Engineer: The target is an SH3 domain-containing protein from Alphaproteobacteria: MQVIVIEGHSASYADPVSVNAGDPVILTEKADEWDGHTWLWAEGLDGKVGWVPDAIVENRGGRWHANRDYSAAELTCARNEILIVVEETHGWAWCRSAAGDEGWVPLRNLAPYNP

The starting binder is a nanobody: QVQLQESGGGLVQPGGSLRLSCAASGLTFPINKMSWYRQAPGKERELVATTSVFPNRSQYADSVKGRFTISRDNAKNTVSLQMNSLKPEDTAVYYCNLETVDGLDFYDYWGQGTQVTVSS

Structure prediction before any mutation:
């Protein structure tokens, strides 16, 4: 699905957490909520940190694990740029640019594009 | 050493406006969010407004929504609070709060406060 950027977005973090399904994840009590969605501050196996959707982690025997592959990487993009949406979650869309870069963009910064 | 310098408080009539400012210096860790809190005499400190790096959005207490606007200047590490349509119940000491992050550790820093008095 194609979208147009109606307000530019700059990535919040340069090299945030990335996890694979089954990876242990370190969580603390640090959480935040935006637009009715819960985000958790998390550290992955590589020691990198970032915000992850609560839906991508699960507790097994008192330990947290990723239940799917997830990257917290954000896509920096400019107004009027055309992107392809691959996936949506928690008010964000994983987008791909014409140059082949990928990352999360807030849905509020995007509108449907019908050429 | 992290330091927060607040300014812009004072005495104003109901319906008036004030603009608070808070500048951060001595930072060694990235900012996660900057906030304004207030505390009226005999009351607990309450959150007024927050501006977060992620998702780069602002949040407001219901009592000030539509009247107050928080803004952040990342280049100067400064947060401001534009307060319009002030009411006597807005009278309080206003505190700047800065939250930084290093790995899993979050650190809070507080300003000394600036008095806002709304009096007829």
């Amino acid at each position: 699905m194609q979208v147009i950027v109606i307000e530019g977005h700059s990535a919040s973090y340069a090299d945030p957490v990335s996890v694979n399904a089954g990876d242990p994840v370190i969580l603390t009590e640090k959480a935040d909520e935006w637009d009715g969605h819960t985000w958790l501050w998390a550290e992955g196996l590589d020691g990198k940190v970032g915000w992850v959707p609560d839906a991508i982690v699960e507790n097994r025997g008192g330990r947290w694990h990723a239940n799917r592959d997830y990257s917290a990487a954000e896509l920096t993009c400019a107004r009027n740029e055309i992107l392809i949406v691959v996936e949506e979650t928690h008010g964000w869309a994983w987008c791909r640019s014409a140059a082949g870069d990928e990352g999360w963009v807030p849905l509020r910064n995007l509108a449907p594009y019908n050429p | 050493q992290v330091q927060l310098q607040e300014s812009g408080g004072g005495l104003v009539q109901p319906g008036g406006s004030l603009r608070l400012s808070c500048a951060a210096s001595g930072l060694t860790f990235p900012i996660n969010k900057m906030s304004w809190y207030r505390q009226a005499p005999g009351k607990e400190r309450e959150l007024v407004a927050t501006t977060s790096v992620f998702p780069n959005r602002s949040q407001y207490a219901d009592s000030v929504k539509g009247r107050f606007t928080i803004s952040r200047d990342n280049a100067k590490n400064t947060v401001s609070l534009q307060m319009n349509s002030l009411k006597p119940e807005d009278t309080a000491v206003y505190y700047c709060n800065l939250e930084t992050v290093d790995g899993l550790d979050f650190y809070d820093y507080w300003g000394q406060g600036t008095q806002v008095t709304v009096s007829s």

Where do they meet?

Analyst: All structures and binding outcomes here are computed predictions, not assay results. Numbering runs sequentially along each chain, without an antibody scheme.

The site mixes aromatic and charged residues. In the binder's CDR2, F54 nestles among target S12, Y13, W34, W39, W51, E74 and W92. In CDR3, binder E99 forms a salt bridge with target K30, while binder V101, G103 and F106 meet target W41.

Engineer: Does N32I+P55I+R57S leave affinity intact?

Analyst: No, predicted affinity drops. Binder position 32 goes from marginal contact to packing against target Y13 and W41, and I55 adds target W39 to proline's contact with W34. S57 gives up arginine's contact with the like-charged target R108, instead touching W34 and hydrogen bonding to D35. These contacts look favorable and don't explain the decline. The starting design remains the baseline.

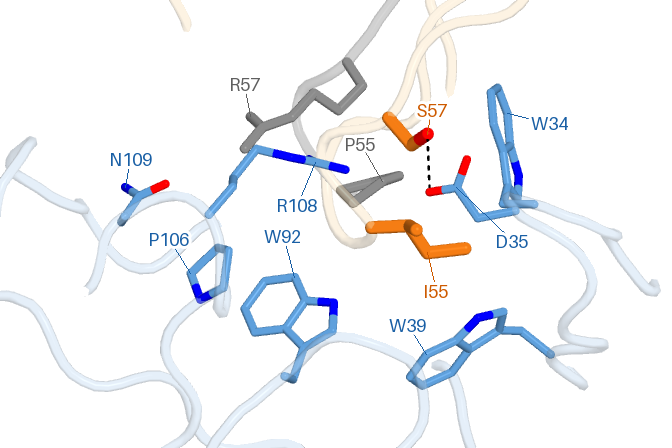
P55I and R57S are shown near target W34, D35, W39 and R108, with old side chains gray, new ones orange and target residues blue. In every panel, a dashed line is a polar contact in that particular model; the text goes by what most predictions agree on, which may be fewer bonds.

Engineer: Does the R57V+E99Y mutant outperform the baseline?

Analyst: No, it is predicted to underperform badly, with no reliable bound arrangement. Valine removes the positive charge near target R108, while tyrosine removes the carboxylate paired with target K30. Losing that salt bridge is a plausible cause, though the replacements can't be judged separately.

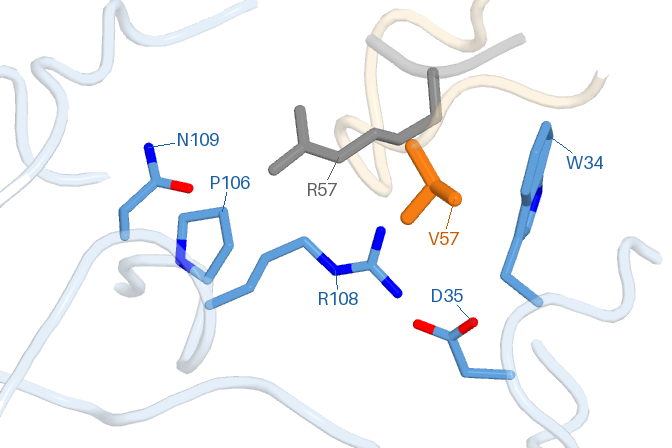
R57V is shown with target W34, D35 and R108.

Engineer: Is R57M+Q59R an upgrade?

Analyst: Yes, a predicted upgrade, and it becomes the baseline. In CDR2, M57 lies against target W34 and R108 without arginine's like charge. Where Q59 only grazes target W34, R59 packs against it, forms a salt bridge with target D32 and hydrogen bonds to the backbone of target E33. Better charge matching at either position may contribute.

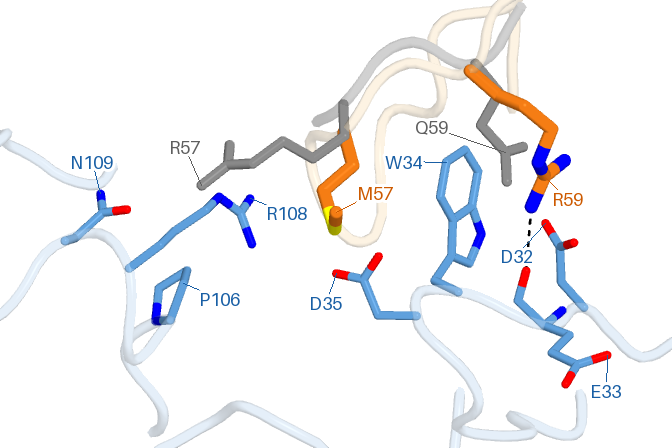
R57M and Q59R are shown with target D32, E33, W34 and R108.

Engineer: Is binding lost with V53I+P55F?

Analyst: No, predicted binding improves, and both CDR2 replacements join the baseline. I53 hardly reaches target S12, losing valine's packing and backbone hydrogen bond there. P55 touches target W34 and W92, whereas F55 spreads across D32, W34, W39 and W51, keeping the backbone hydrogen bond to target R108. A ring filling space among tryptophans could explain the gain, although its effect isn't isolated.

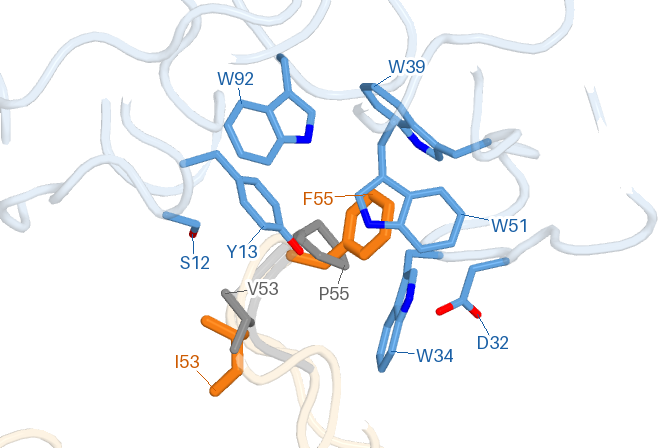
V53I and P55F are shown with target S12, W34, W39 and W51.

Engineer: Would you classify N56T+R59L as affinity-enhancing, affinity-reducing or neutral?

Analyst: Affinity-reducing, by prediction. Binder T56 keeps asparagine's backbone hydrogen bond to target R108 and adds a side-chain bond. L59 still rests on target W34 but loses the salt bridge to D32 and the bond to E33's backbone. Those polar contacts seem to outweigh what threonine adds.

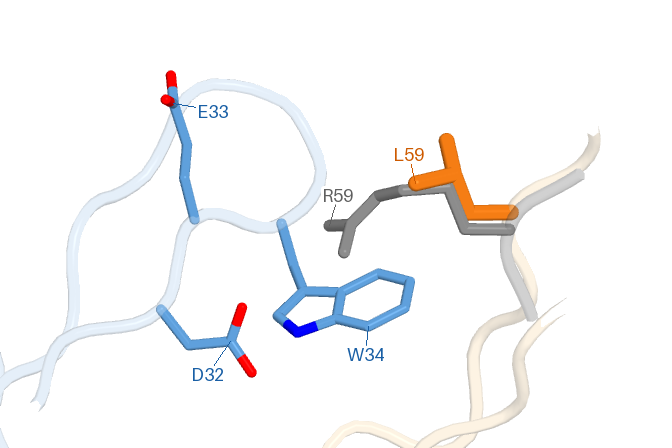
R59L is shown with target D32, E33 and W34.

Engineer: Would S52V+R59K+G103D hurt how this binder sticks?

Analyst: Yes, it's predicted to hurt a great deal. Binder V52 touches target W34 as serine does, and K59 reproduces arginine's contacts. In CDR3, D103 keeps glycine's backbone bond to target W41 but puts a negative charge near target E43. Binder K33 also loses the salt bridge it makes with target D32 in the baseline, and sits near target K30. Charge repulsion may be involved.

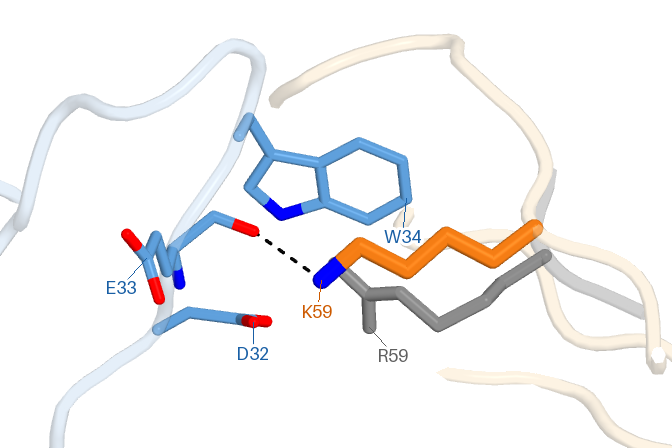
R59K is shown beside target D32, E33 and W34.

Engineer: Does affinity stay intact with N32D+S52R+M57R?

Analyst: No, modelled affinity falls. Binder position 32, previously almost out of reach, hydrogen bonds to target Y13. R52 trades serine's contact with target W34 for W51 and a salt bridge to target D32, which binder K33 loses. R57 pairs with target D35 but restores the positive charge beside target R108. The new salt bridges may not repay these costs.

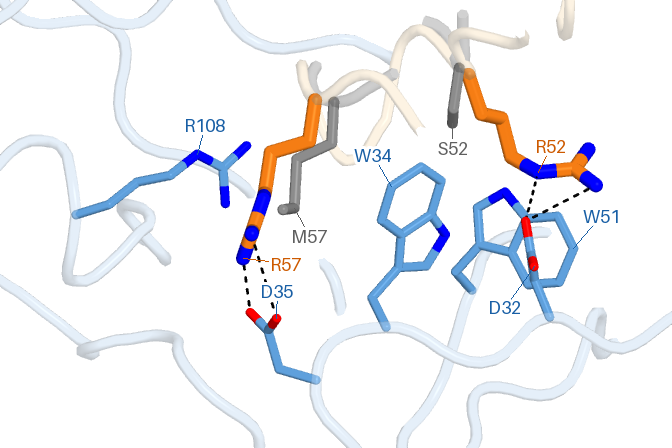
S52R and M57R are shown with target D32, D35, W51 and R108.

Engineer: Does I53Y+R59S+L104K bind better than the baseline?

Analyst: No, it's expected to bind less well. Binder Y53 recovers the backbone bond to target S12. In CDR3, K104 keeps leucine's packing against target T28 and E43 and adds a salt bridge to E43. S59, however, retains only the contact with target W34. As with leucine at 59, losing arginine's polar contacts may outweigh gains elsewhere.

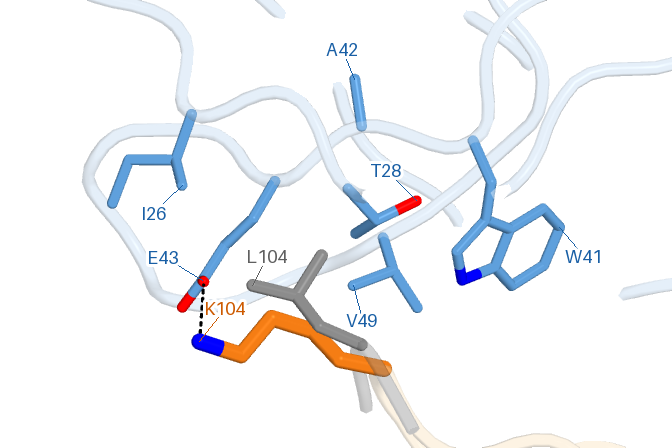
L104K is shown with target I26, T28 and E43.

Engineer: Is K33Y+F55I an upgrade?

Analyst: No, a large predicted downgrade. In CDR1, Y33 touches target W51 but replaces the salt bridge to target D32 with a hydrogen bond. I55 still meets target W34, W39 and W51, yet loses D32 and the backbone bond to R108. Binder F54 also leaves target W39, E74 and W92 and picks up W41, suggesting that the loop sits differently.

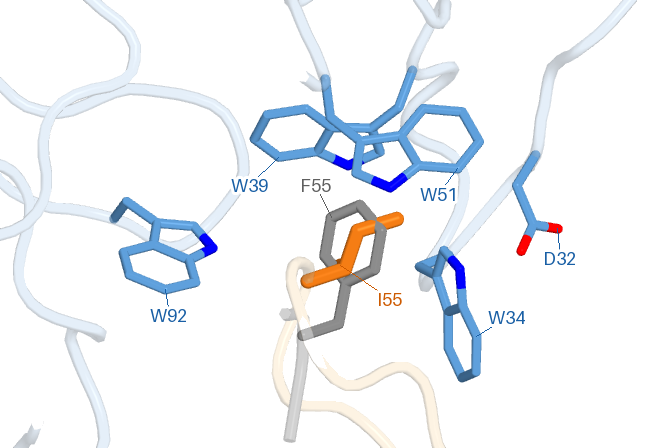
F55I is shown among target D32, W34, W39 and W51.

Engineer: Is any binding lost with F54L+R59K?

Analyst: Yes, predicted binding declines. Binder L54 keeps target S12, Y13, W51 and W92 but misses W39 and E74, and binder F55 loses touch with target D32. K59 again preserves arginine's contacts. Leucine may underfill the aromatic pocket, though lysine could carry a cost of its own.

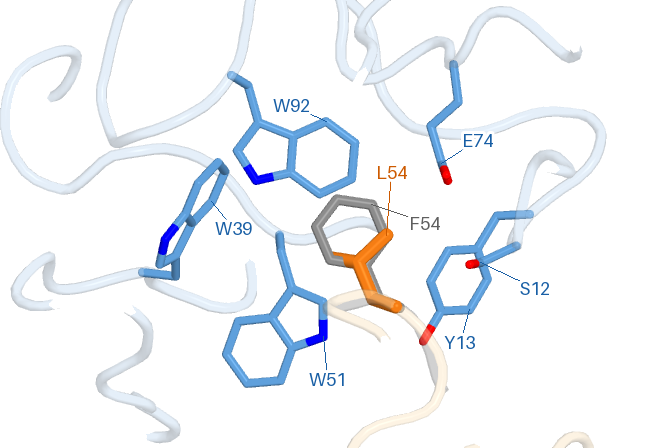
F54L is shown among target Y13, W39, W51, E74 and W92.

Engineer: Does P30I+F106L count as affinity-enhancing, affinity-reducing or neutral?

Analyst: Strongly affinity-reducing, as modelled. In CDR1, I30 leans on target Y13 just as proline does. In CDR3, F106 spans target K30 and W41, but L106 reaches only K30. Binder L104 gains target A42, while binder F55 loses target D32. The missing ring contact with target W41 is a likely contributor, as is losing proline's rigidity.

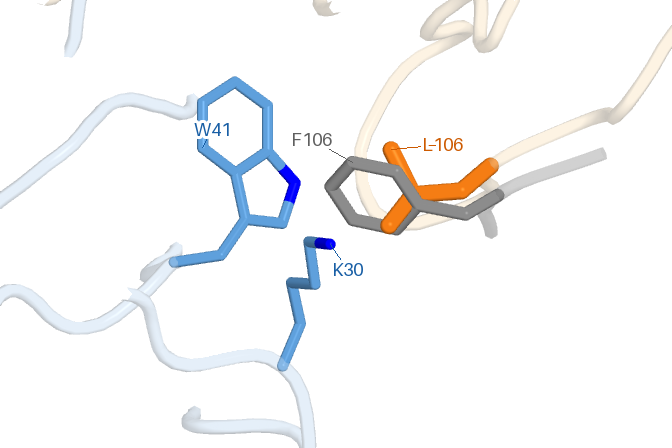
F106L is shown with target K30 and W41.

Engineer: Would F55P+M57S weaken the binder's hold?

Analyst: Yes, it's predicted to weaken it severely, and no trustworthy complex emerges. Proline removes the ring lying among target W34, W39 and W51, and serine shortens a side chain that covers target W34, D35 and R108. Earlier designs dock with P55, so the combined loss of packing may be what matters.

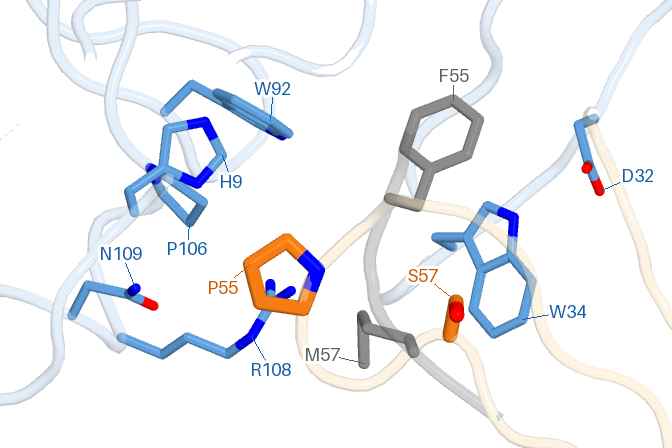
F55P and M57S are overlaid on the earlier design's pose, near target W34, W92 and R108.

Engineer: Does R59Y+F106H preserve affinity?

Analyst: No, computed affinity drops sharply, and the mutant's placement is too uncertain to describe new contacts. Tyrosine cannot reproduce arginine's salt bridge to target D32, and histidine offers target K30 and W41 a smaller, more polar ring than phenylalanine. The CDR2 and CDR3 contacts may both suffer.

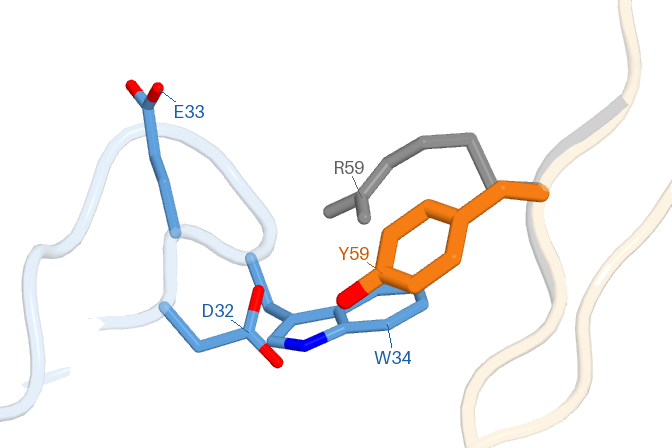
R59Y is overlaid on the earlier design's pose, beside target D32, E33 and W34.

Engineer: Does N32D+F55Y+F106I outperform the baseline?

Analyst: No, it's predicted to fall far short. Binder D32 gains hydrogen bonds to target Y13 and W51 and a salt bridge to target K30. Y55 hydrogen bonds to target D35 and shifts its packing from target D32 and W51 to W92 and R108, while binder F54 loses target S12 and Y13. I106, like leucine, misses target W41. Added polar contacts apparently don't compensate for disturbed aromatic packing.

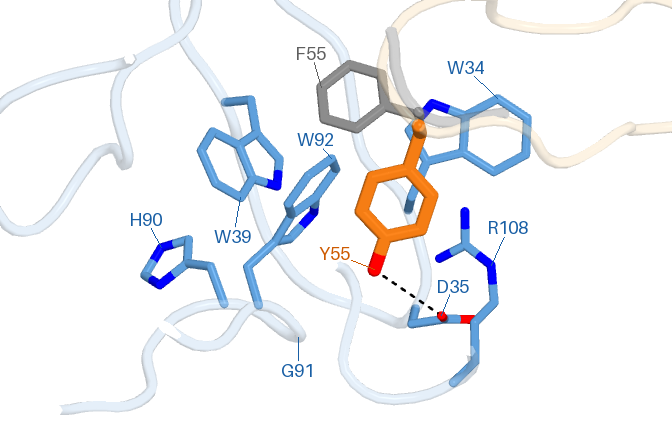
F55Y is shown with target W34, D35, W39, W92 and R108.

Engineer: Is S52A+N56G+V101P an upgrade?

Analyst: Yes, the prediction is an upgrade, and this mutant becomes the baseline. Each position keeps its contact: A52 with target W34, G56 through a backbone bond with target R108, and P101 with target W41. Binder N32 gains a hydrogen bond to target W51, while binder M57 leaves target R108. The contacts offer little explanation, but glycine may ease a CDR2 turn and proline may steady CDR3.

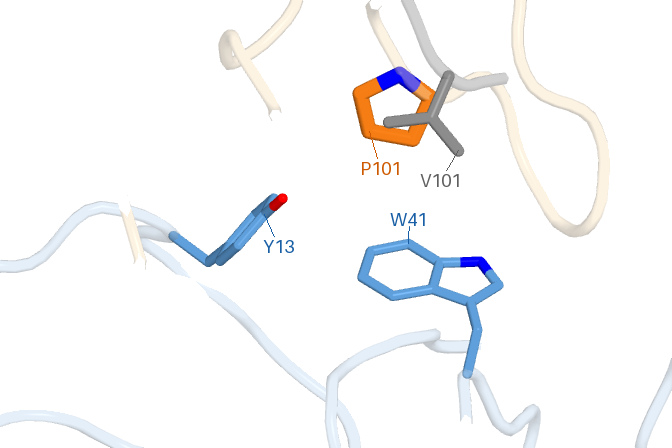
V101P is shown with target Y13 and W41.

Engineer: Is binding lost with K33N+E99Y?

Analyst: Yes, predicted binding declines steeply, leaving no dependable pose. The replacements remove the charges that pair binder K33 with target D32 and binder E99 with target K30. Both mutants containing E99Y fare very poorly, which suggests that its salt bridge matters, though neither isolates it.

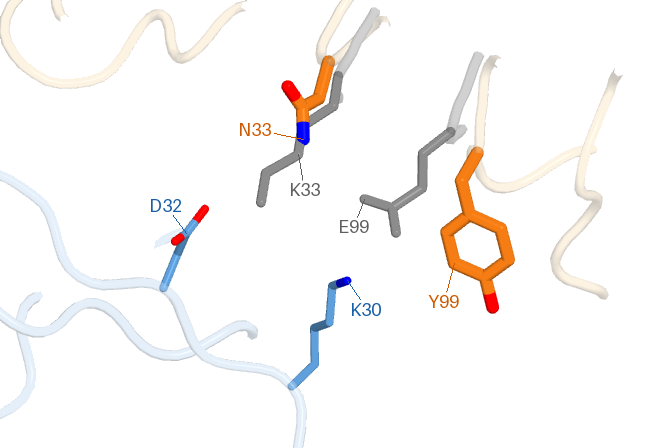
K33N and E99Y are overlaid on the earlier design's pose, near target K30 and D32.

Engineer: Which design comes out best overall?

Analyst: The one carrying S52A+V53I+P55F+N56G+R57M+Q59R+V101P, which has a confidently modelled interface and is predicted to bind far better than the start: QVQLQESGGGLVQPGGSLRLSCAASGLTFPINKMSWYRQAPGKERELVATTAIFFGMSRYADSVKGRFTISRDNAKNTVSLQMNSLKPEDTAVYYCNLETPDGLDFYDYWGQGTQVTVSS

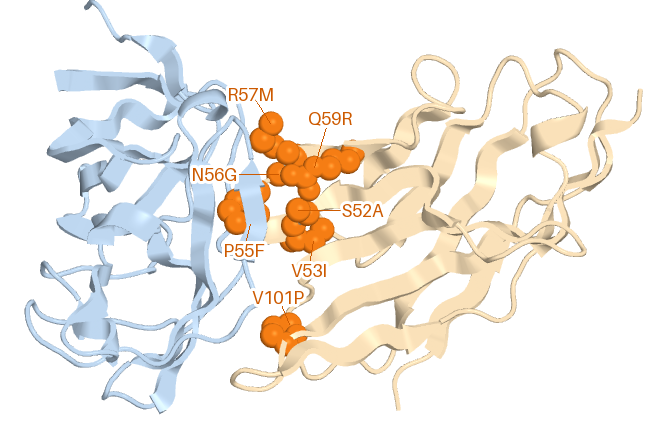
The whole final complex is shown with the target pale blue, the binder pale orange and side chains that differ from the start as orange spheres.

Engineer: What does this target want from a binder?

Analyst: Since the replacements come in groups, individual preferences are inferences. The predictions favor phenylalanine at binder 54 and 55, among the target's tryptophans, and at 106, against target W41. Around these rings they favor complementary charges: binder K33 and R59 for target D32, and binder E99 for target K30. They also favor uncharged methionine at binder 57, small residues at 52 and 56, and proline at 101.

They disfavor mutants that replace those phenylalanines with aliphatic or more polar side chains, remove the salt bridges, or put like charges beside target E43 or R108. Extra polar contacts are not expected to help when they come at the expense of the aromatic packing or the existing charge pairs.